Interviewer: What is the target, and where does the binder sit on it?

Designer: It is bacterial uL23, a protein of the large ribosomal subunit. The site spans helices, strands and loops, mixing hydrophobic side chains with charged ones and exposed backbone. The binder is a helical miniprotein of 83 residues.

Interviewer: These are the starting sequences.

Target: MSTELLKLIKKPLVTEKNATLMAEHNQYAFEVDYDANRPQIKRAIEKIFNVKVERVRTMIVRGKTKTYRSKKNKRPNWKKAYVTLQEGSKIEIFQGV

Binder: DEEELRREIRETIRLNERVADLINEVIDTGSKRVLEEAKRNYEEFRSKLISAMRRYPSPVLDYLAMALGWAAYRISALAEELQ

The predicted pose of the binder on its target:
């Protein structure tokens, strides 16, 4: 198994808003590798979850600077992807569906 | 009540973030020690999520279940690779 695929999709972005988008619009949000492009993300999601992707949108999210006890901690900029699945395609839960 | 449910959801979301961060660190470093930590945190995440799902149907919990599945898949793949 190539770790490159595992690195490309870093995590689902879990919020109530994103859960609603999943339920109502078949749309999922992920943090992805900063250098990933839309075709790479589409193919990865299709392979990982065995689904057909209709559309991928990406954006760069600015990392915020935090000061903690006079130390500066800035999260680096990161890439977010919104993935819309084709009608009739859903990501199935590995252990319960 | 309602406040307890929201607290449990927030705690479960935090566990997902921690597990994801640990898995991503294993990918970056190849550390077996970090992988064992990821496995322990995954078990806590799984336990909390299952408990919450049995009591409360919610789209957030369904989304977290997808996140749990992705975490399980990556941990299994990394364990095989790092043997």
């Amino acid at each position: 198994m190539s770790t490159e695929l595992l690195k490309l999709i870093k995590k689902p972005l879990v919020t109530e808003k994103n859960a609603t988008l999943m339920a109502e619009h078949n749309q999922y949000a992920f943090e992805v590798d900063y250098d990933a492009n839309r075709p790479q993300i589409k193919r990865a999601i299709e392979k990982i979850f065995n689904v057909k992707v209709e559309r991928v949108r990406t954006m760069i999210v600015r990392g915020k600077t935090k000061t903690y006890r006079s130390k500066k901690n800035k999260r680096p900029n990161w890439k977010k992807a919104y993935v819309t699945l084709q009608e009739g395609s859903k990501i199935e839960i590995f252990q319960g569906v | 009540d309602e406040e307890e449910l929201r607290r449990e959801i927030r705690e479960t979301i935090r566990l997902n973030e921690r597990v994801a961060d640990l898995i991503n660190e294993v990918i970056d470093t190849g550390s077996k020690r970090v992988l064992e930590e990821a496995k322990r945190n995954y078990e806590e995440f799984r336990s909390k999520l299952i408990s919450a799902m049995r009591r409360y149907p919610s789209p957030v919990l369904d989304y977290l279940a997808m996140a749990l599945g992705w975490a399980a898949y990556r941990i299994s793949a990394l364990a095989e690779e790092l043997q």

How do they meet?

Designer: The binder's third helix supplies most of the interface, including Tyr63, Met66 and Trp70, while its first helix lies against target Leu6, Lys7, Lys11 and Val14. Every structure and every effect on binding here is a computer prediction, not a measurement. Each step mutates the parent, meaning the best design so far.

Interviewer: What happens with I27Y+P59W?

Designer: The pair is computed to be strongly unfavorable, so the starting design remains the parent. In the binder's first helix, Tyr27 keeps isoleucine's contact with target Lys7 but loses Leu6. In the third, Trp59 reaches target Thr20 as well as Ala19. The pose shifts, and binder Val60 comes off target Glu16 and Ala19. The added bulk may disturb the fit, though neither mutation can be blamed alone.

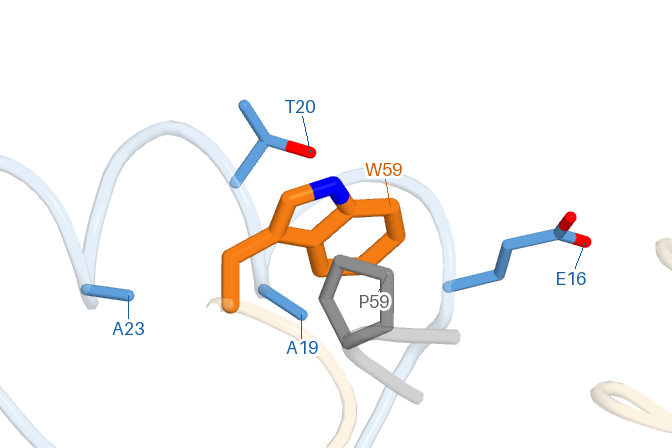
P59W beside target Glu16, Ala19, Thr20 and Ala23, with the old side chain gray, the new one orange and the target's residues blue. Each close-up shows one of several predicted models, with close polar atoms joined by dashes; the text goes by what most predictions agree on, which may be fewer bonds.

Interviewer: And next door, V60M?

Designer: That is computed to be unfavorable and is dropped. Methionine keeps valine's packing against target Glu16 and Ala19 and adds Thr15, but farther along, binder Arg74 loses its hydrogen bond to the backbone of target Leu6. A longer side chain can touch more of the target without improving the design.

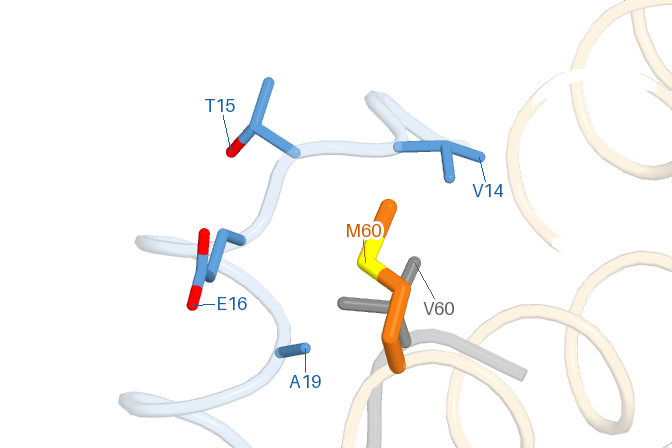
V60M with target Val14, Thr15, Glu16 and Ala19.

Interviewer: What does Y63W do?

Designer: It is computed to be neutral, and the parent stays. Binder Tyr63 nestles among target Val14, Asn18, Ala19, Met22 and Tyr28 and hydrogen-bonds to the backbone of Ala29. Tryptophan gives up that bond and Asn18, keeps the rest and adds Gln27. A broad aromatic face may matter more here than the hydroxyl.

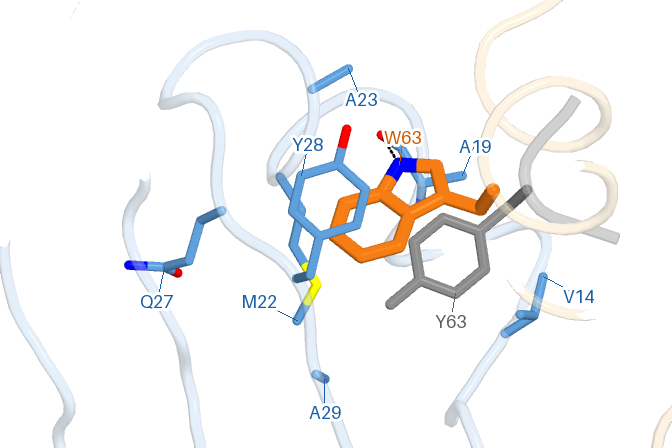
Y63W among target Val14, Ala19, Met22, Gln27, Tyr28 and Ala29.

Interviewer: How does G69N+R74K fare?

Designer: The prediction is essentially unchanged, so neither is kept. Binder Gly69 only grazes target Phe94, whereas asparagine rests against Phe49 and bonds to the backbone of Glu92. Binder Lys74 holds target Leu6 as arginine does, with its other backbone bond moving from Lys10 to Ile9. Binder Trp70 loses packing against target Leu6 and Ile9, which may cancel the gains.

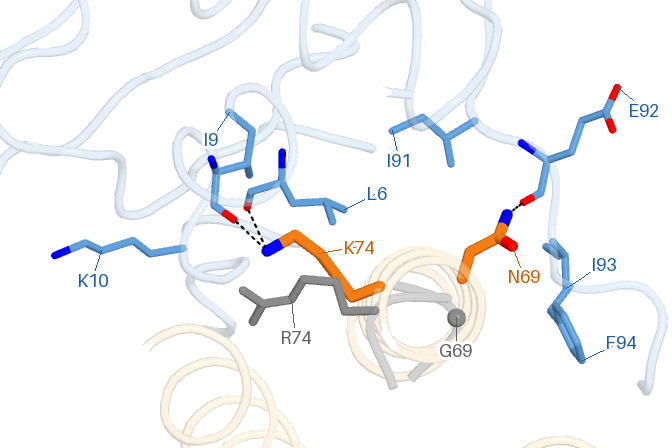
G69N+R74K with target Leu6, Ile9, Lys10, Glu92 and Phe94.

Interviewer: What about A77D+E81G, near the end of the third helix?

Designer: This step is computed to be unfavorable and is set aside. Binder Asp77 presses on target Leu6, which alanine only brushes, and binder Gly81 loses glutamate's faint contact with target Thr3. The pose moves, taking binder Glu17 and Ala20 off target Lys11. A carboxylate against leucine and a flexible glycine in a helix are both plausible costs.

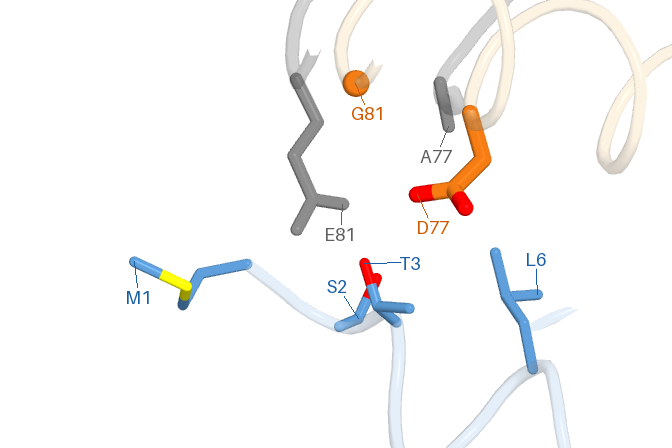
A77D+E81G near target Met1, Ser2, Thr3 and Leu6.

Interviewer: And D62N?

Designer: The computed effect is unfavorable, so aspartate stays. Binder Asp62 lightly touches target Met22 and Ile93, and asparagine brushes only Met22. Elsewhere, binder Arg74 loses its bond to target Leu6. The local contacts don't explain why removing this charge matters.

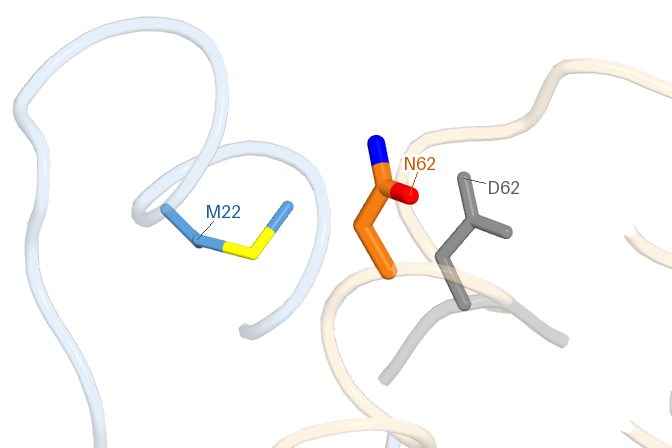
D62N beside target Met22.

Interviewer: What comes of E17R in the first helix?

Designer: It is computed to be about neutral and is not adopted. Binder Glu17 forms a salt bridge with target Lys11, while arginine finds no lasting partner. The binder shifts, and its Arg10 pairs with target Glu16. That may compensate, and the original bridge appears dispensable.

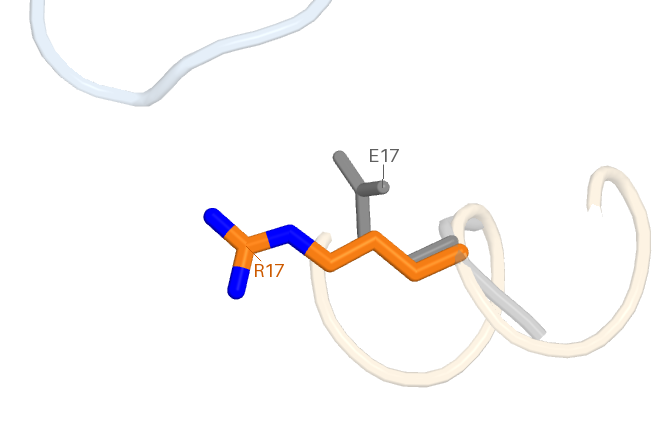
E17R with the old binder laid onto the new pose and no target residue near enough to draw.

Interviewer: What does G69N do by itself?

Designer: Alone, it is computed to be unfavorable, and glycine stays. Binder Asn69 now bonds to the backbone of target Glu92, Phe94 and Gln95 and lies against Ile93 and Phe94, while binder Arg74 loses its bond to target Leu6. The new bonds may not repay the cost of stripping water from an amide. Since G69N+R74K is neutral, lysine seems to offset the penalty in that pairing.

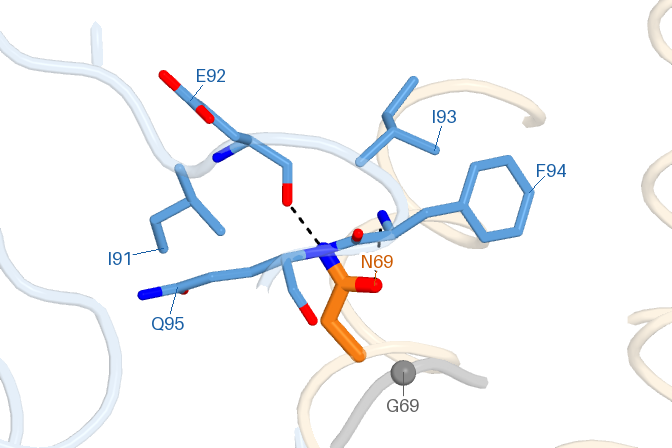
G69N alongside target Ile91, Glu92, Ile93, Phe94 and Gln95.

Interviewer: What is the effect of A72S?

Designer: It is computed to be neutral and is left behind. Neither alanine nor serine makes a lasting target contact from this third-helix position, which fits the lack of change.

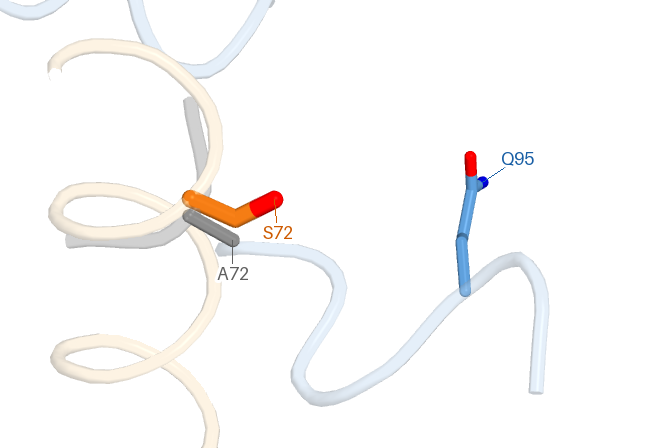
A72S near target Gln95.

Interviewer: How about W70L?

Designer: Predicted binding is about level, so the parent keeps tryptophan. Binder Trp70 sits among target Leu6, Ile9, Pro12, Ile48 and Phe49 and bonds to the backbone of Ile9. Leucine cannot make that bond, but still meets Ile9, Ile48 and Phe49 and adds Lys11 and Phe30. Nearby, binder Met66 gains target Phe49, and binder Tyr73 trades target Met1 for Ile48, perhaps making up for the smaller side chain. This patch apparently accepts either hydrophobic shape.

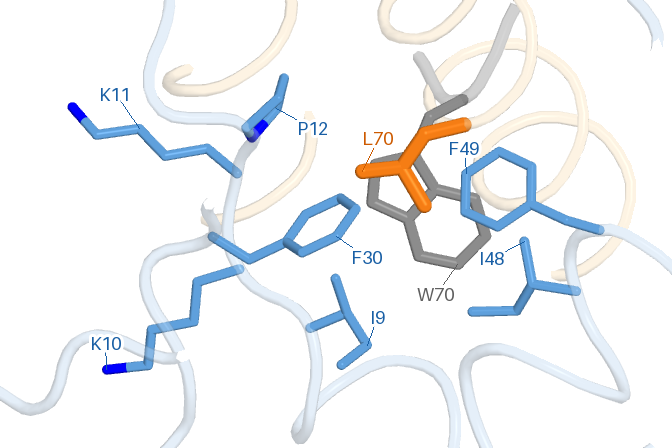
W70L among target Ile9, Lys11, Pro12, Phe30, Ile48 and Phe49.

Interviewer: What happens with Y63T+L64I?

Designer: Together they are computed to be strongly unfavorable and are discarded. Binder Thr63 still reaches target Ala19, Met22 and Tyr28, but loses Val14, Asn18 and the bond to Ala29. Binder Ile64 only skims target Val14, where leucine packs steadily. Uncovering Val14 is a likely cost, and both new residues are beta-branched, which helices tend to disfavor. Their shares cannot be separated.

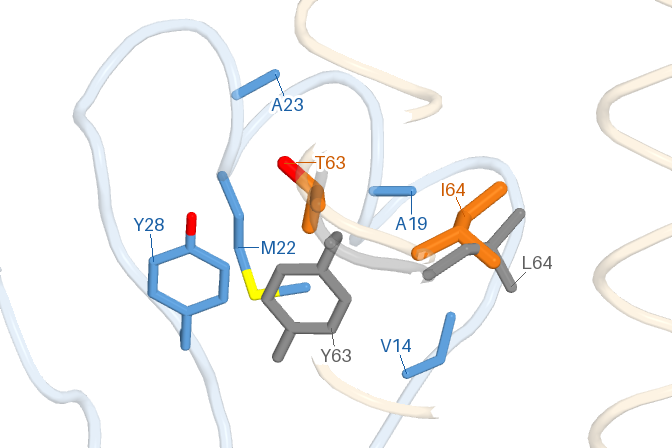
Y63T+L64I with target Val14, Ala19, Met22 and Tyr28, the old binder laid onto the new pose.

Interviewer: What comes of D21E+L78K?

Designer: It is computed to be unfavorable, and neither mutation is kept. Binder Glu21 loses aspartate's salt bridge with target Lys11, and binder Lys78 loses leucine's packing against target Leu6. Binder Ile27 also leaves Leu6. Keeping a charge doesn't guarantee keeping its geometry, and lysine is probably a poorer cover for a hydrophobic surface.

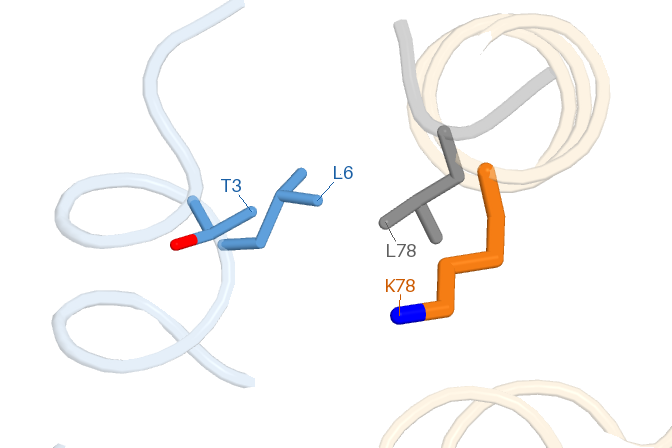
L78K near target Thr3 and Leu6.

Interviewer: And Y63M+Y73W?

Designer: The prediction is unfavorable, leaving the parent in place. Binder Met63 keeps much of tyrosine's packing but loses target Tyr28 and the Ala29 bond. Binder Trp73 touches target Met1 and Leu6 just as tyrosine does. Between them, binder Ala67 leaves target Pro12, and binder Trp70 loses target Leu6 and its bond to Ile9. The missing ring at 63 is a reasonable suspect, though the pair doesn't isolate it.

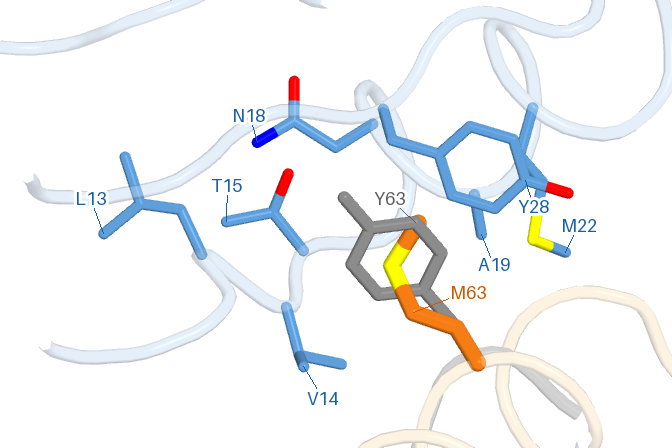
Y63M among target Val14, Asn18, Ala19, Met22 and Tyr28.

Interviewer: What about V60T+A67Y?

Designer: That pair is computed to be unfavorable and is dropped. Binder Thr60 trades packing against target Glu16 for a hydrogen bond to Thr20. Binder Ala67 touches only target Pro12, while tyrosine spreads onto Val14, Tyr28 and Phe30. Binder Tyr63 loses Val14, so the new ring may crowd its neighbor.

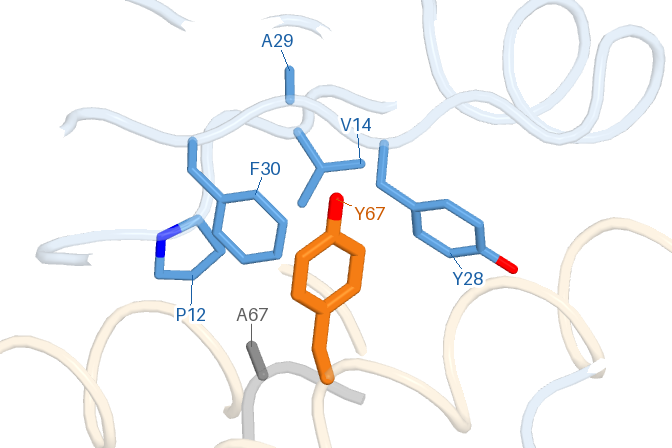
A67Y with target Pro12, Val14, Tyr28 and Phe30.

Interviewer: How does N16H+A65D fare?

Designer: It is computed to be favorable and becomes the parent. Binder Asn16 only grazes target Pro12 and Val14, whereas histidine lies against both and bonds to the backbone of Pro12. Binder position 65 moves its contact from target Ile93 to Phe94. Histidine's polar ring seems suited to a spot offering both packing and backbone, but either mutation could be responsible.

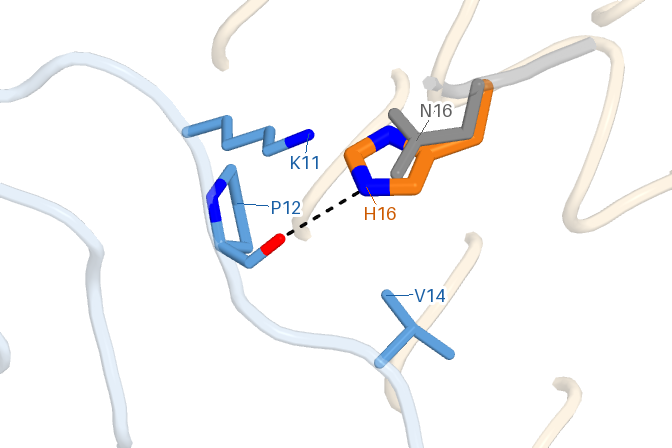
N16H beside target Lys11, Pro12 and Val14.

Interviewer: And Y42E, in the second helix?

Designer: The computed effect is favorable, and it is carried forward. Binder Tyr42 brushes target Val97, and glutamate has no lasting contact. Elsewhere, binder Asp65 gains a bond to the backbone of target Phe94 and binder Met66 reaches target Phe49, while binder Asp21 loses its salt bridge. Any benefit looks indirect, and the contacts don't settle its cause.

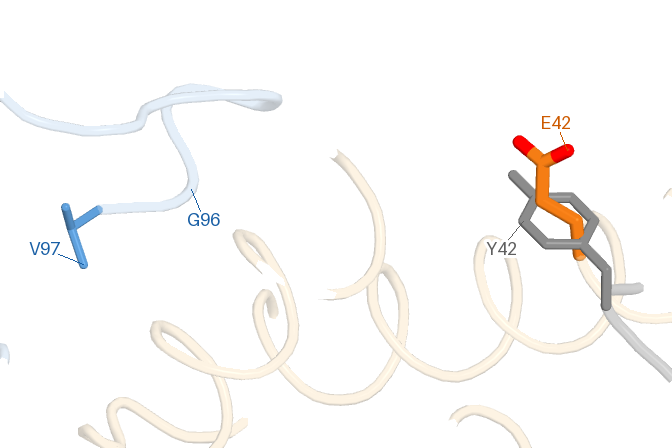
Y42E near target Gly96 and Val97.

Interviewer: What does P59D+R74Q do?

Designer: This step is computed to be favorable, and both mutations are kept. Binder Asp59 rests against target Ala19, which proline only skims in this parent. Binder Gln74 keeps arginine's packing against target Leu6 and adds a backbone bond that the parent lacks. Binder Ile27 regains Leu6, and binder Arg46 and Asp65 reach target Gln95. Glutamine may place its donor better, and aspartate often suits the start of a helix, but the credit remains joint.

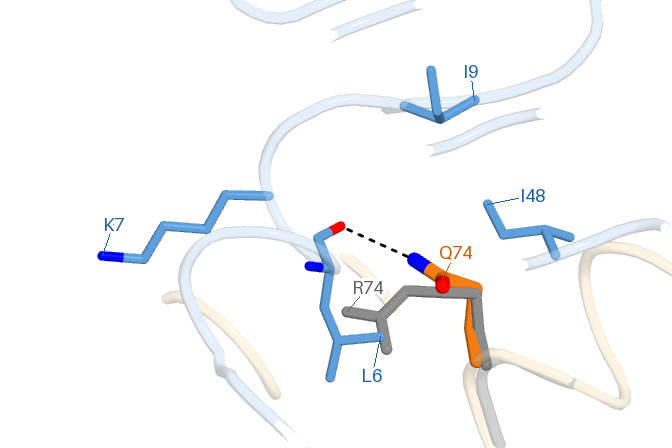
R74Q with target Leu6, Lys7, Ile9 and Ile48.

Interviewer: Which design is best overall?

Designer: The one carrying N16H+Y42E+P59D+A65D+R74Q. It is computed to be far more favorable than the start, with a confidently predicted interface.

Final sequence: DEEELRREIRETIRLHERVADLINEVIDTGSKRVLEEAKRNEEEFRSKLISAMRRYPSDVLDYLDMALGWAAYQISALAEELQ

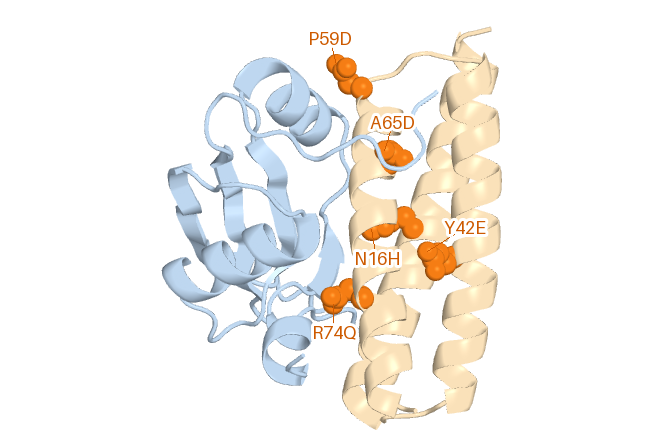
The whole final complex, with the target pale blue, the binder pale orange and side chains that differ from the start as orange spheres.

Interviewer: So what does this target want from a binder?

Designer: The predictions favor a hydrophobic face on the third helix: an aromatic at 63 against target Val14, Met22 and Tyr28, leucine at 64, methionine at 66, and tryptophan or leucine at 70 against target Ile9, Ile48 and Phe49. Binder Ile27 and Leu78 cover target Leu6.

Around that core, they favor designs in which binder His16, Asp65 and Gln74 bond to the target's backbone, together with binder Asp59 and Glu42, though only Glu42 is tested alone. They disfavor methionine at 60 and asparagine alone at 62 or 69. With less certainty, because the mutations come in pairs, they argue against large rings at 27, 59 and 67, losing the ring at 63, and charges at 77 or 78.